Side-chain replacements in a minibinder against a Streptomyces PqqD family protein

The starting design is a helical minibinder of 76 residues that rests mainly on its second helix against the target, a PqqD family protein from Streptomyces. All structures and binding effects here, however plausible, are computed rather than measured.

Target: MTEPRTVTLLTEDHGNVTIPEPSWCVGHADHRPDTYRVDLDHKGPEHRLTHDGDLLWTAFLGQAPHSTSPQARALGVFVEQGRYARTLNATELYDLAATFDAHADRLRELADQLAGLLEEEQR

Starting design: MSAEDARVIVEATDILLSAPIMGRAFAWHMIDRIVKESPGLSPFALETIRRMRAMSPEDKRKLRAEAQAIYERLSQ

Predicted starting complex, target first:
């Protein structure tokens, strides 16, 4: 049985703020004390789609408990598309297609994880 | 202000002006990535980006317009 965990983070506008530390959060080693309370967040591990060294897509579990955005206050998955512009031959295009196929599997696994976590919250 | 400084400031203001949709915390995640990918940014640009945390949307728009104009002049 895991005890509930918290973290206390210094903010620019509210001093030290204590929030729950979810088990999926990677921690706050990079936290900056000039962060505003509304910008405090938890992030899960980054899941990256990379092709030949180019970062095409990232996704991670995220939640900003004090955000003014209802979407960001809810536990969800933040996704970001990277820049990618290449002229590809046919072999390279098939290789890229295989990379996208593998990433789709990662996204489905992440979606399953999110759904499980949301079911836990509703209990 | 270099052309790279100006470009990054424009991009950062665009990201933060879209923050009501994505959430400010995640907008800062994107900005932090861009800054890491731009190691030549001046200390002035870095401080300007840091100060965006407290800027109103109107001040961000003004900053964006100024930075865009500088970028266009320097990219001639």
């Amino acid at each position: 049985m895991t005890e509930p965990r918290t973290v206390t983070l210094l903010t620019e506008d509210h001093g030290n703020v204590t929030i729950p530390e979810p088990s999926w959060c990677v921690g706050h080693a990079d936290h900056r004390p000039d962060t505003y309370r509304v910008d405090l967040d938890h992030k899960g591990p980054e899941h990256r789609l990379t092709h030949d060294g180019d970062l095409l897509w990232t996704a991670f579990l995220g939640q900003a408990p004090h955000s003014t955005s209802p979407q960001a206050r809810a536990l969800g998955v933040f996704v970001e598309q990277g820049r990618y512009a290449r002229t590809l031959n046919a072999t390279e295009l098939y290789d890229l297609a295989a990379t996208f196929d593998a990433h789709a599997d990662r996204l489905r696994e992440l979606a399953d994880q999110l759904a499980g976590l949301l079911e836990e919250e509703q209990r | 202000m270099s052309a790279e400084d100006a470009r990054v400031i424009v991009e950062a203001t665009d990201i933060l002006l879209s923050a009501p949709i994505m959430g400010r915390a995640f907008a800062w995640h994107m900005i932090d990535r861009i800054v890491k990918e731009s190691p030549g940014l001046s200390p002035f640009a870095l401080e300007t980006i840091r100060r965006m945390r407290a800027m109103s949307p109107e001040d961000k728009r003004k900053l964006r317009a100024e930075a865009q104009a500088i970028y266009e002049r320097l990219s001639q």

On helix 2, binder Phe26 and Met30 lie against the surface around target Phe78, flanked by salt bridges from binder Arg24 and Arg33. Helix 3 meets the target loop running from Arg32 to Tyr36. Each candidate makes replacements in the current lead, the best binder so far, which is initially the starting design.

Binder Glu11 pairs with target Arg83, Pro20 grazes target Ser69, and Arg53 rests on target Tyr36 near Arg32. Is it true that Glu11Leu, Pro20Arg and Arg53Glu together would impair recognition?

Result: True, predicted recognition is greatly impaired. The candidate cannot be placed reliably on the target, so contacts offer no explanation.

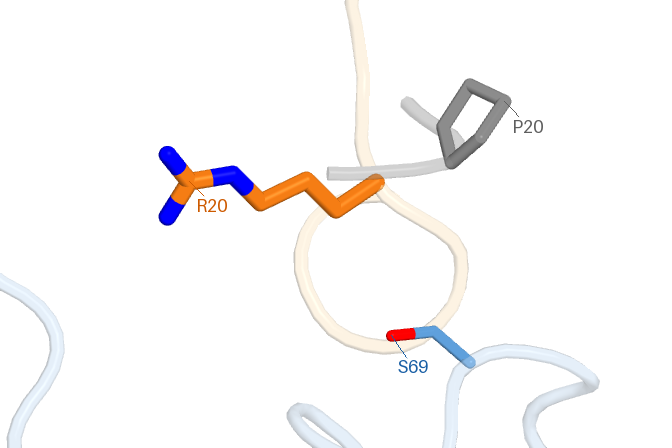
Pro20Arg is overlaid on the earlier pose beside target Ser69, with the old side chain gray, the new one orange and the target blue. In every panel, a dashed line is a polar contact in that particular model; only those that persist from model to model count as bonds in the text.

Binder Trp28 and Ala54 brush target Asp39 and Tyr36, respectively, and binder Arg53 also meets that tyrosine. Would Trp28Arg, Arg53Asn and Ala54Trp make a stronger or a weaker binder?

Result: Weaker, the prediction suggests. No dependable binding position emerges, and the three effects cannot be separated.

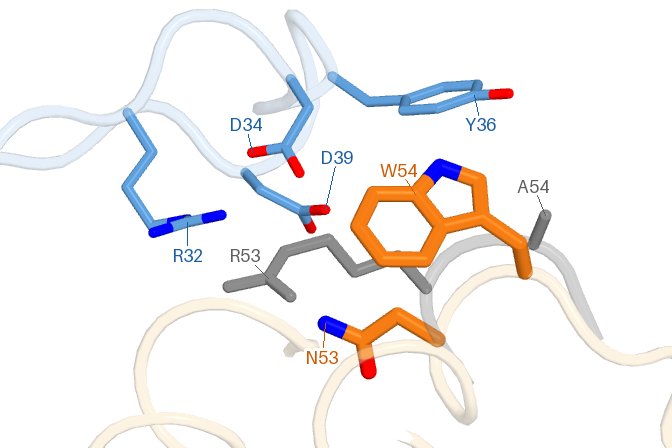
Arg53Asn and Ala54Trp appear with target Arg32, Asp34, Tyr36 and Asp39.

Binder Arg24 forms a salt bridge with target Asp39, while binder Arg53 and Ala54 sit by target Tyr36. Does a candidate with Arg24Asp, Arg53Lys and Ala54Asn gain or lose affinity?

Result: It loses predicted affinity. Its placement is uncertain, although an acid facing target Asp39 could be repelled.

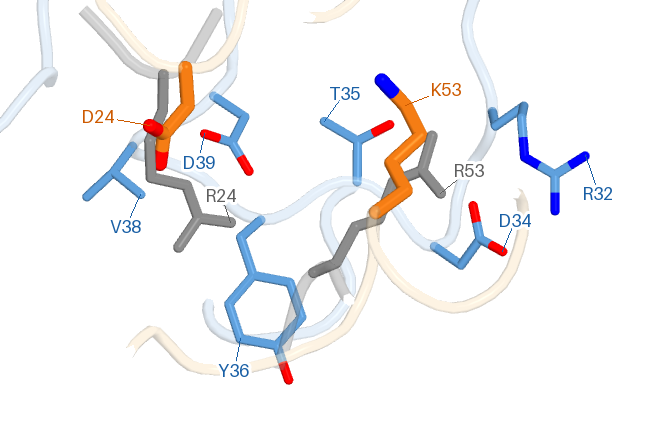
Arg53Lys and Arg24Asp appear with target residues including Asp34, Tyr36 and Asp39.

Binder Phe26 nestles among target Phe60, Gly62, Gln63, Ala72 and Phe78. Binder His29 meets target Lys43, Glu46 and Phe60, and binder Met30 meets target Phe78 and Glu80. Would Phe26Tyr, His29Arg and Met30Arg impair recognition?

Result: Yes, modelled recognition suffers badly, and no pose is trustworthy. A hydroxyl and two charges arriving together may be too much for this aromatic patch.

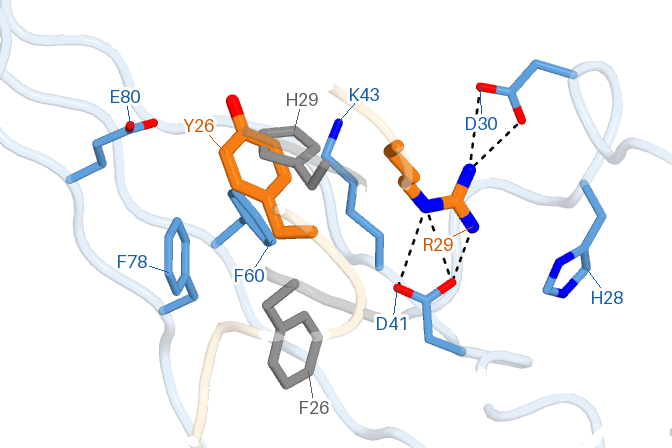
Phe26Tyr and His29Arg appear with target residues including Asp41, Lys43, Phe60 and Phe78.

Binder Pro20 skims target Ser69, while binder Arg24 and Arg50 pair with target Asp39 and Asp34. Would Pro20Glu, Arg24Pro and Arg50Val give a stronger or a weaker candidate?

Result: Much weaker, by prediction, with no convincing placement. Removing two salt-bridging side chains could contribute, as could proline's tendency to disturb helices.

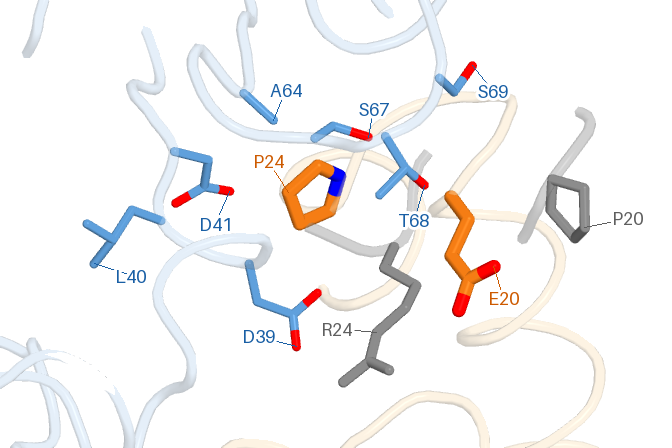
Arg24Pro and Pro20Glu appear with target residues including Asp39, Asp41 and Ser69.

Binder His29 lies against target Lys43 and Phe60 and hydrogen-bonds to Glu46. With His29Arg alone, is affinity gained or lost?

Result: Neither; computed affinity is about the same, and the replacement is not kept. Arg29 still touches target Lys43 and Phe60, and exchanges the hydrogen bond for salt bridges with target Asp30 and Asp41. The cost of drawing charges out of water may offset these new pairs.

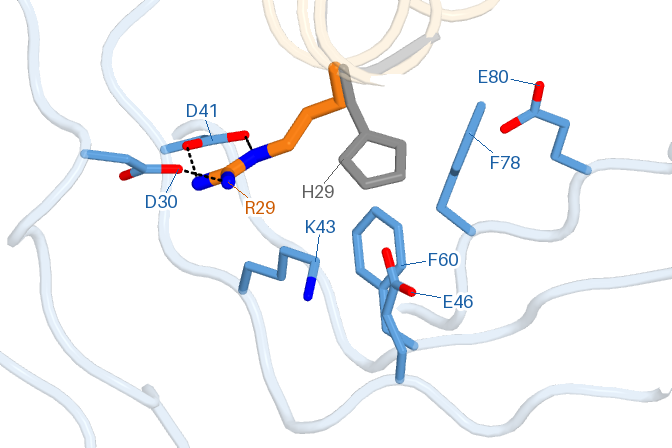
His29Arg appears with target residues including Asp30, Asp41, Lys43, Glu46 and Phe60.

Binder Arg33 bridges target Glu46 and Glu80 and touches Leu55, while binder Arg53 and Ala54 adjoin target Tyr36. Is it true that Arg33Trp, Arg53Leu and Ala54Ser would impair recognition?

Result: True, predicted recognition falls steeply. The pose is unresolved, but leaving two target acids without their positive partner is a possible cause.

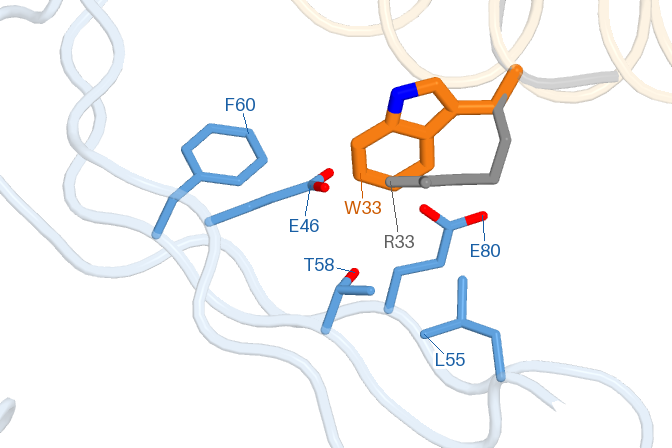
Arg33Trp is overlaid on the earlier pose among target Glu46, Leu55, Thr58, Phe60 and Glu80.

Binder Arg50 leans on target Asp34 and forms a salt bridge with it. Would Arg50Trp make a stronger or a weaker binder?

Result: Much stronger, according to the prediction, and this becomes the current lead. Trp50 spreads across target Arg32, Asp34 and Thr35 and hydrogen-bonds to Asp34, which also gains a salt bridge from binder Arg53. The broad ring probably suits this loop by covering more of it while still offering a hydrogen-bond donor.

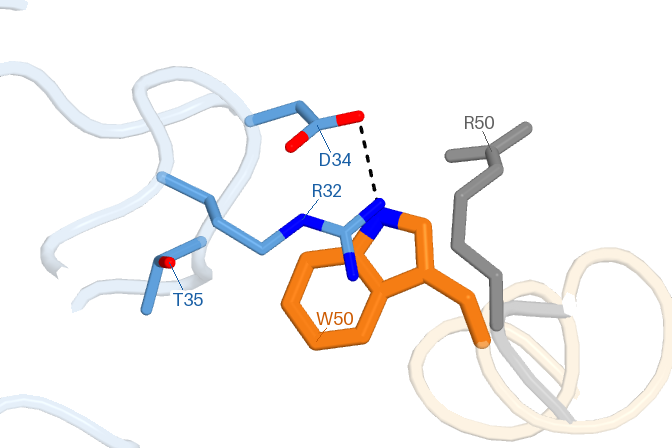
Arg50Trp appears with target Arg32, Asp34 and Thr35.

Binder Ala25 touches target Asp39 and Asp41, binder His29 meets target Lys43, Glu46 and Phe60, and binder Ala54 rests on target Tyr36. Does a candidate with Ala25Val, His29Arg and Ala54Arg gain or lose affinity?

Result: It gains predicted affinity, and all three replacements enter the current lead. The binder shifts, bringing Val25 against target Ala64 and Ala72. Binder Arg29 pairs with target Asp41 and lies across Phe60, Gly62 and Phe78, while binder Arg54 and Asp32 pair with target Glu12 and Lys43. Since His29Arg alone made little difference earlier, the benefit may come from its companions or from the new seating.

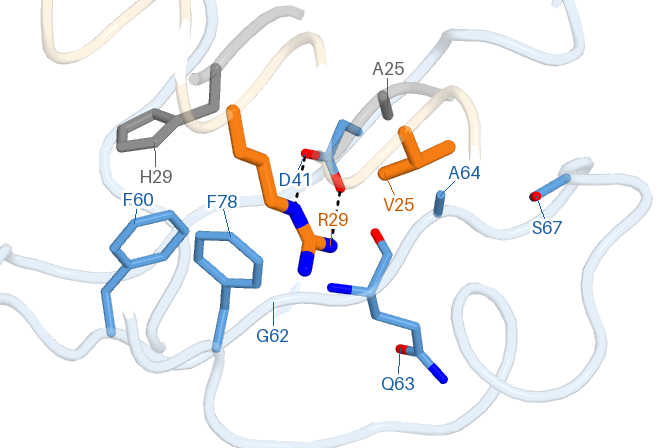
His29Arg and Ala25Val appear with target residues including Asp41, Phe60, Ala64 and Phe78.

Binder Phe26 now touches target Gln71, Ala72 and Phe78. Binder Lys36 pairs with target Glu46, and binder Asp59 has no lasting target contact. Would Phe26Asn, Lys36Glu and Asp59Glu impair recognition?

Result: No; modelled recognition stays roughly steady, and the current lead stands. Binder Asn26 retains only target Phe78, binder Glu36 pairs with target Arg48 despite nearby Glu46, and binder Glu59 remains unengaged. The new pairing may balance the losses.

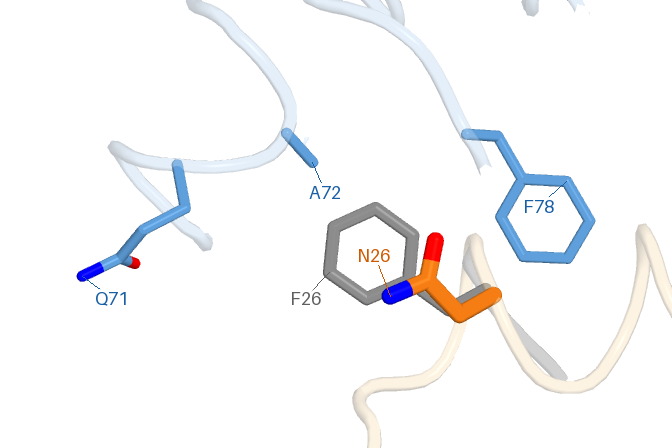
Phe26Asn appears with target Gln71, Ala72 and Phe78.

Binder Trp50 covers target Arg32, Asp34 and Thr35. Would Trp50Lys give a stronger or a weaker candidate?

Result: Far weaker, the prediction indicates. Lys50 touches only target Arg32, which shares its positive charge. Both lysine and arginine trail tryptophan here, suggesting that this loop prefers a broad ring to a flexible cation.

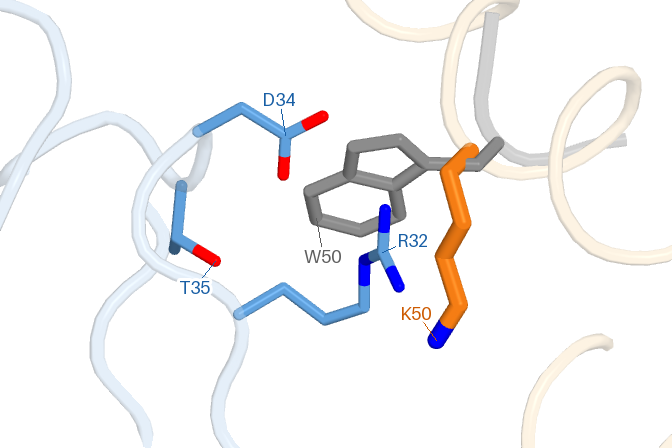
Trp50Lys appears with target Arg32, Asp34 and Thr35.

Binder Phe26 contacts target Gln71, Ala72 and Phe78, binder Glu37 pairs with target Arg48, and binder Arg53 holds target Asp34 and Tyr36. With Phe26Leu, Glu37Pro and Arg53Asn, is affinity gained or lost?

Result: Much of the predicted affinity is lost. No reliable pose shows why, though two charge pairs are removed and a proline enters helix 2.

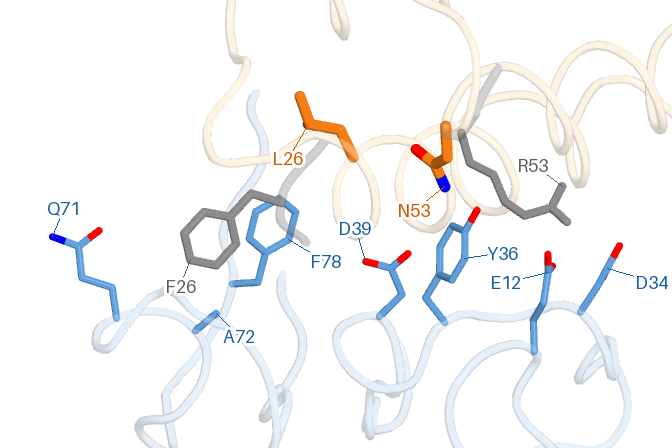
Phe26Leu and Arg53Asn are overlaid on the earlier pose with target residues including Asp34, Tyr36, Ala72 and Phe78.

Binder Met30 touches target Glu80, binder Glu37 pairs with target Arg48, and binder Lys60 makes no regular target contact. Is it true that Met30Arg, Glu37Asp and Lys60Leu would impair recognition?

Result: Not true; predicted recognition improves, and all three join the current lead. Binder Arg30 lies against target Phe78 and Glu80, forming a salt bridge with the latter. Binder Asp37 keeps the pairing with target Arg48, binder Leu60 stays unengaged, and binder Met22 now meets target Ser69 and Pro70. Arginine plausibly helps by adding charge to a methionine-like reach, but its share is not isolated.

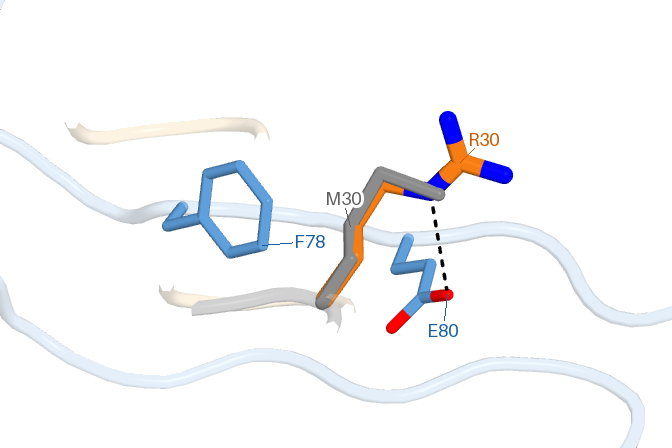
Met30Arg appears with target Phe78 and Glu80.

Binder Met22 rests on target Ser69 and Pro70, and binder Phe26 on target Gln71, Ala72 and Phe78. Binder Arg29 spans target Asp41, Phe60, Gly62 and Phe78. Would Met22Ile, Phe26Leu and Arg29Lys make a stronger or a weaker binder?

Result: Much weaker, as modelled. Ile22 disengages, Leu26 keeps only target Phe78, and Lys29 loses target Gly62 and the Asp41 salt bridge. Binder Arg30 also loses packing. Although each replacement is chemically conservative, reach and shape seem to matter here.

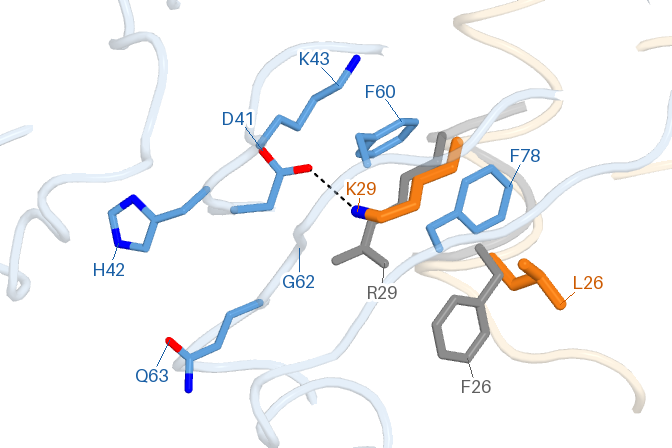
Arg29Lys and Phe26Leu appear with target residues including Asp41, Phe60, Gly62 and Phe78.

Binder Met22 hydrogen-bonds through its backbone to target Ser69, binder Arg30 engages target Phe78 and Glu80, and binder Arg53 now only grazes target Tyr36 and Asp39. Does a candidate with Met22Val, Arg30Lys and Arg53Ser gain or lose affinity?

Result: It loses computed affinity heavily. All three side chains are shorter, but the placement is too uncertain to identify a cause.

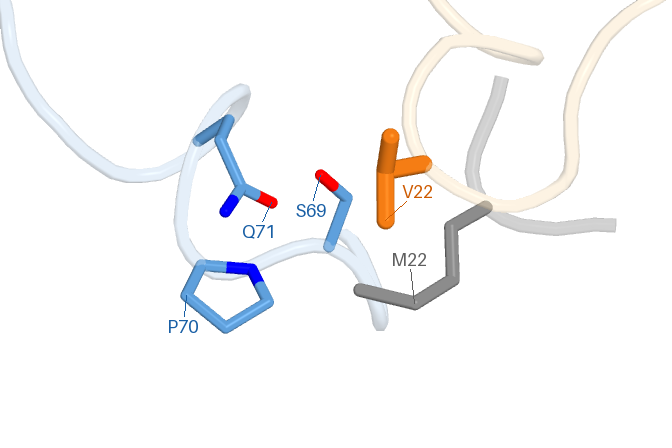
Met22Val is overlaid on the earlier pose beside target Ser69, Pro70 and Gln71.

Binder Asp37 pairs with target Arg48, binder Arg54 now hydrogen-bonds to target Tyr36 and the Asp34 backbone, and binder Ala65 has no regular target partner. Would Asp37Glu, Arg54Ser and Ala65Asp impair recognition?

Result: Yes, predicted recognition is severely impaired. The binder shifts, none of the new residues holds a target contact, and binder Lys36 loses its bridge to target Glu46. Glutamate at position 37 served in earlier leads, so losing Arg54 is a plausible, unproven cause.

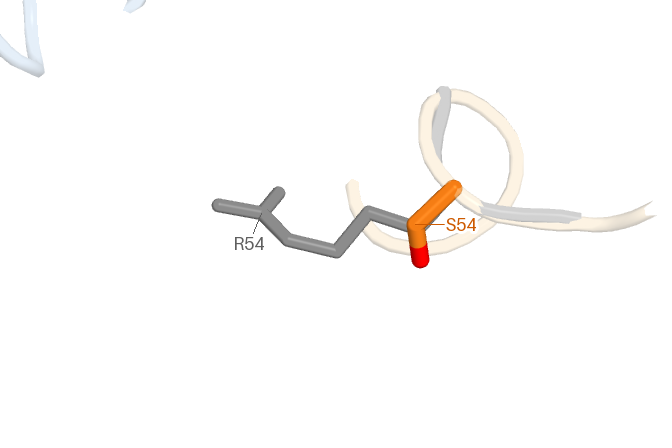
Arg54Ser is shown with the old binder overlaid on the new pose and no target residue near enough to draw.

Binder Glu47 forms a salt bridge with target Arg32. Would Glu47Val give a stronger or a weaker candidate?

Result: Weaker, the prediction suggests. Val47 makes no lasting target contact, and binder Arg54 loses its hydrogen bond to the backbone of target Asp34. The charge pair probably helps hold helix 3 against this loop.

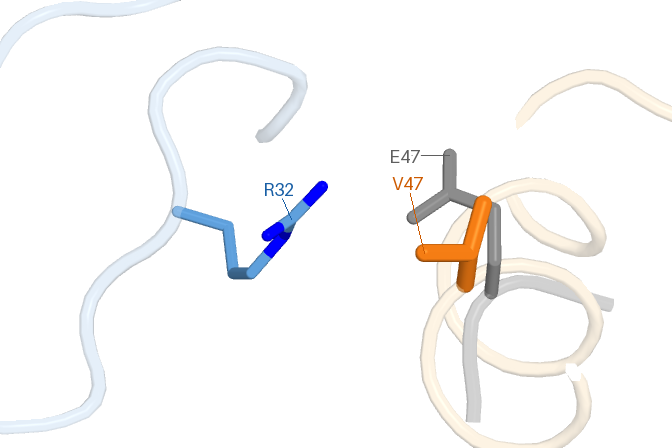
Glu47Val appears with target Arg32.

The best design overall carries Ala25Val, His29Arg, Met30Arg, Glu37Asp, Arg50Trp, Ala54Arg and Lys60Leu. It is predicted to bind far better than the starting design, with a confidently modelled interface.

Final design: MSAEDARVIVEATDILLSAPIMGRVFAWRRIDRIVKDSPGLSPFALETIWRMRRMSPEDLRKLRAEAQAIYERLSQ

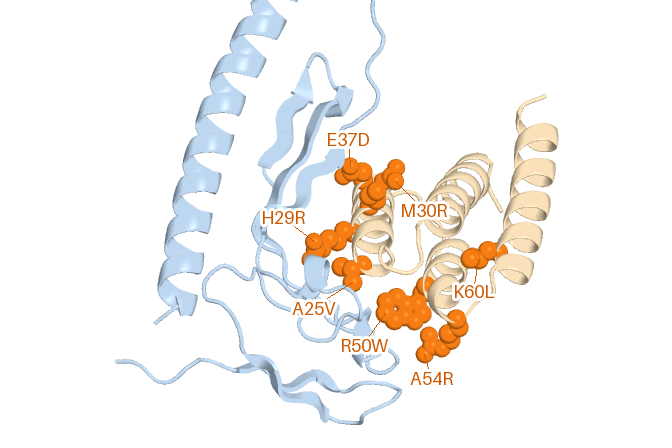
The final complex shows the target in pale blue and the binder in pale orange, with side chains that differ from the start as orange spheres.

What does this target want from a binder? On helix 3, the predictions most clearly favor tryptophan at position 50, covering target Arg32, Asp34 and Thr35, and glutamate at 47, pairing with target Arg32. Single replacements support both. Arginine at 54, against target Tyr36, is favored only on the evidence of combined changes.

Along helix 2, where the evidence is also mostly combined, the favored design has a compact nonpolar valine at 25 and arginines at 29 and 30 that lie on the target's aromatic patch while reaching its Asp41 and Glu80. Binder Phe26 adds packing, though asparagine is tolerated there in one combination, and binder Met22 reaches target Ser69 and Pro70 from the preceding loop. Around these, positive side chains at 24, 33 and 36 meet target acids, and acids at 32 and 37 meet target Lys43 and Arg48.

The predictions disfavor lysine or arginine at 50 and valine at 47. They also go against combinations that put proline in helix 2, or that shorten Met22 while swapping Arg29 or Arg30 for lysine. Every candidate that replaces binder Arg53 fares worse, so keeping it is the cautious choice, although it is never changed alone.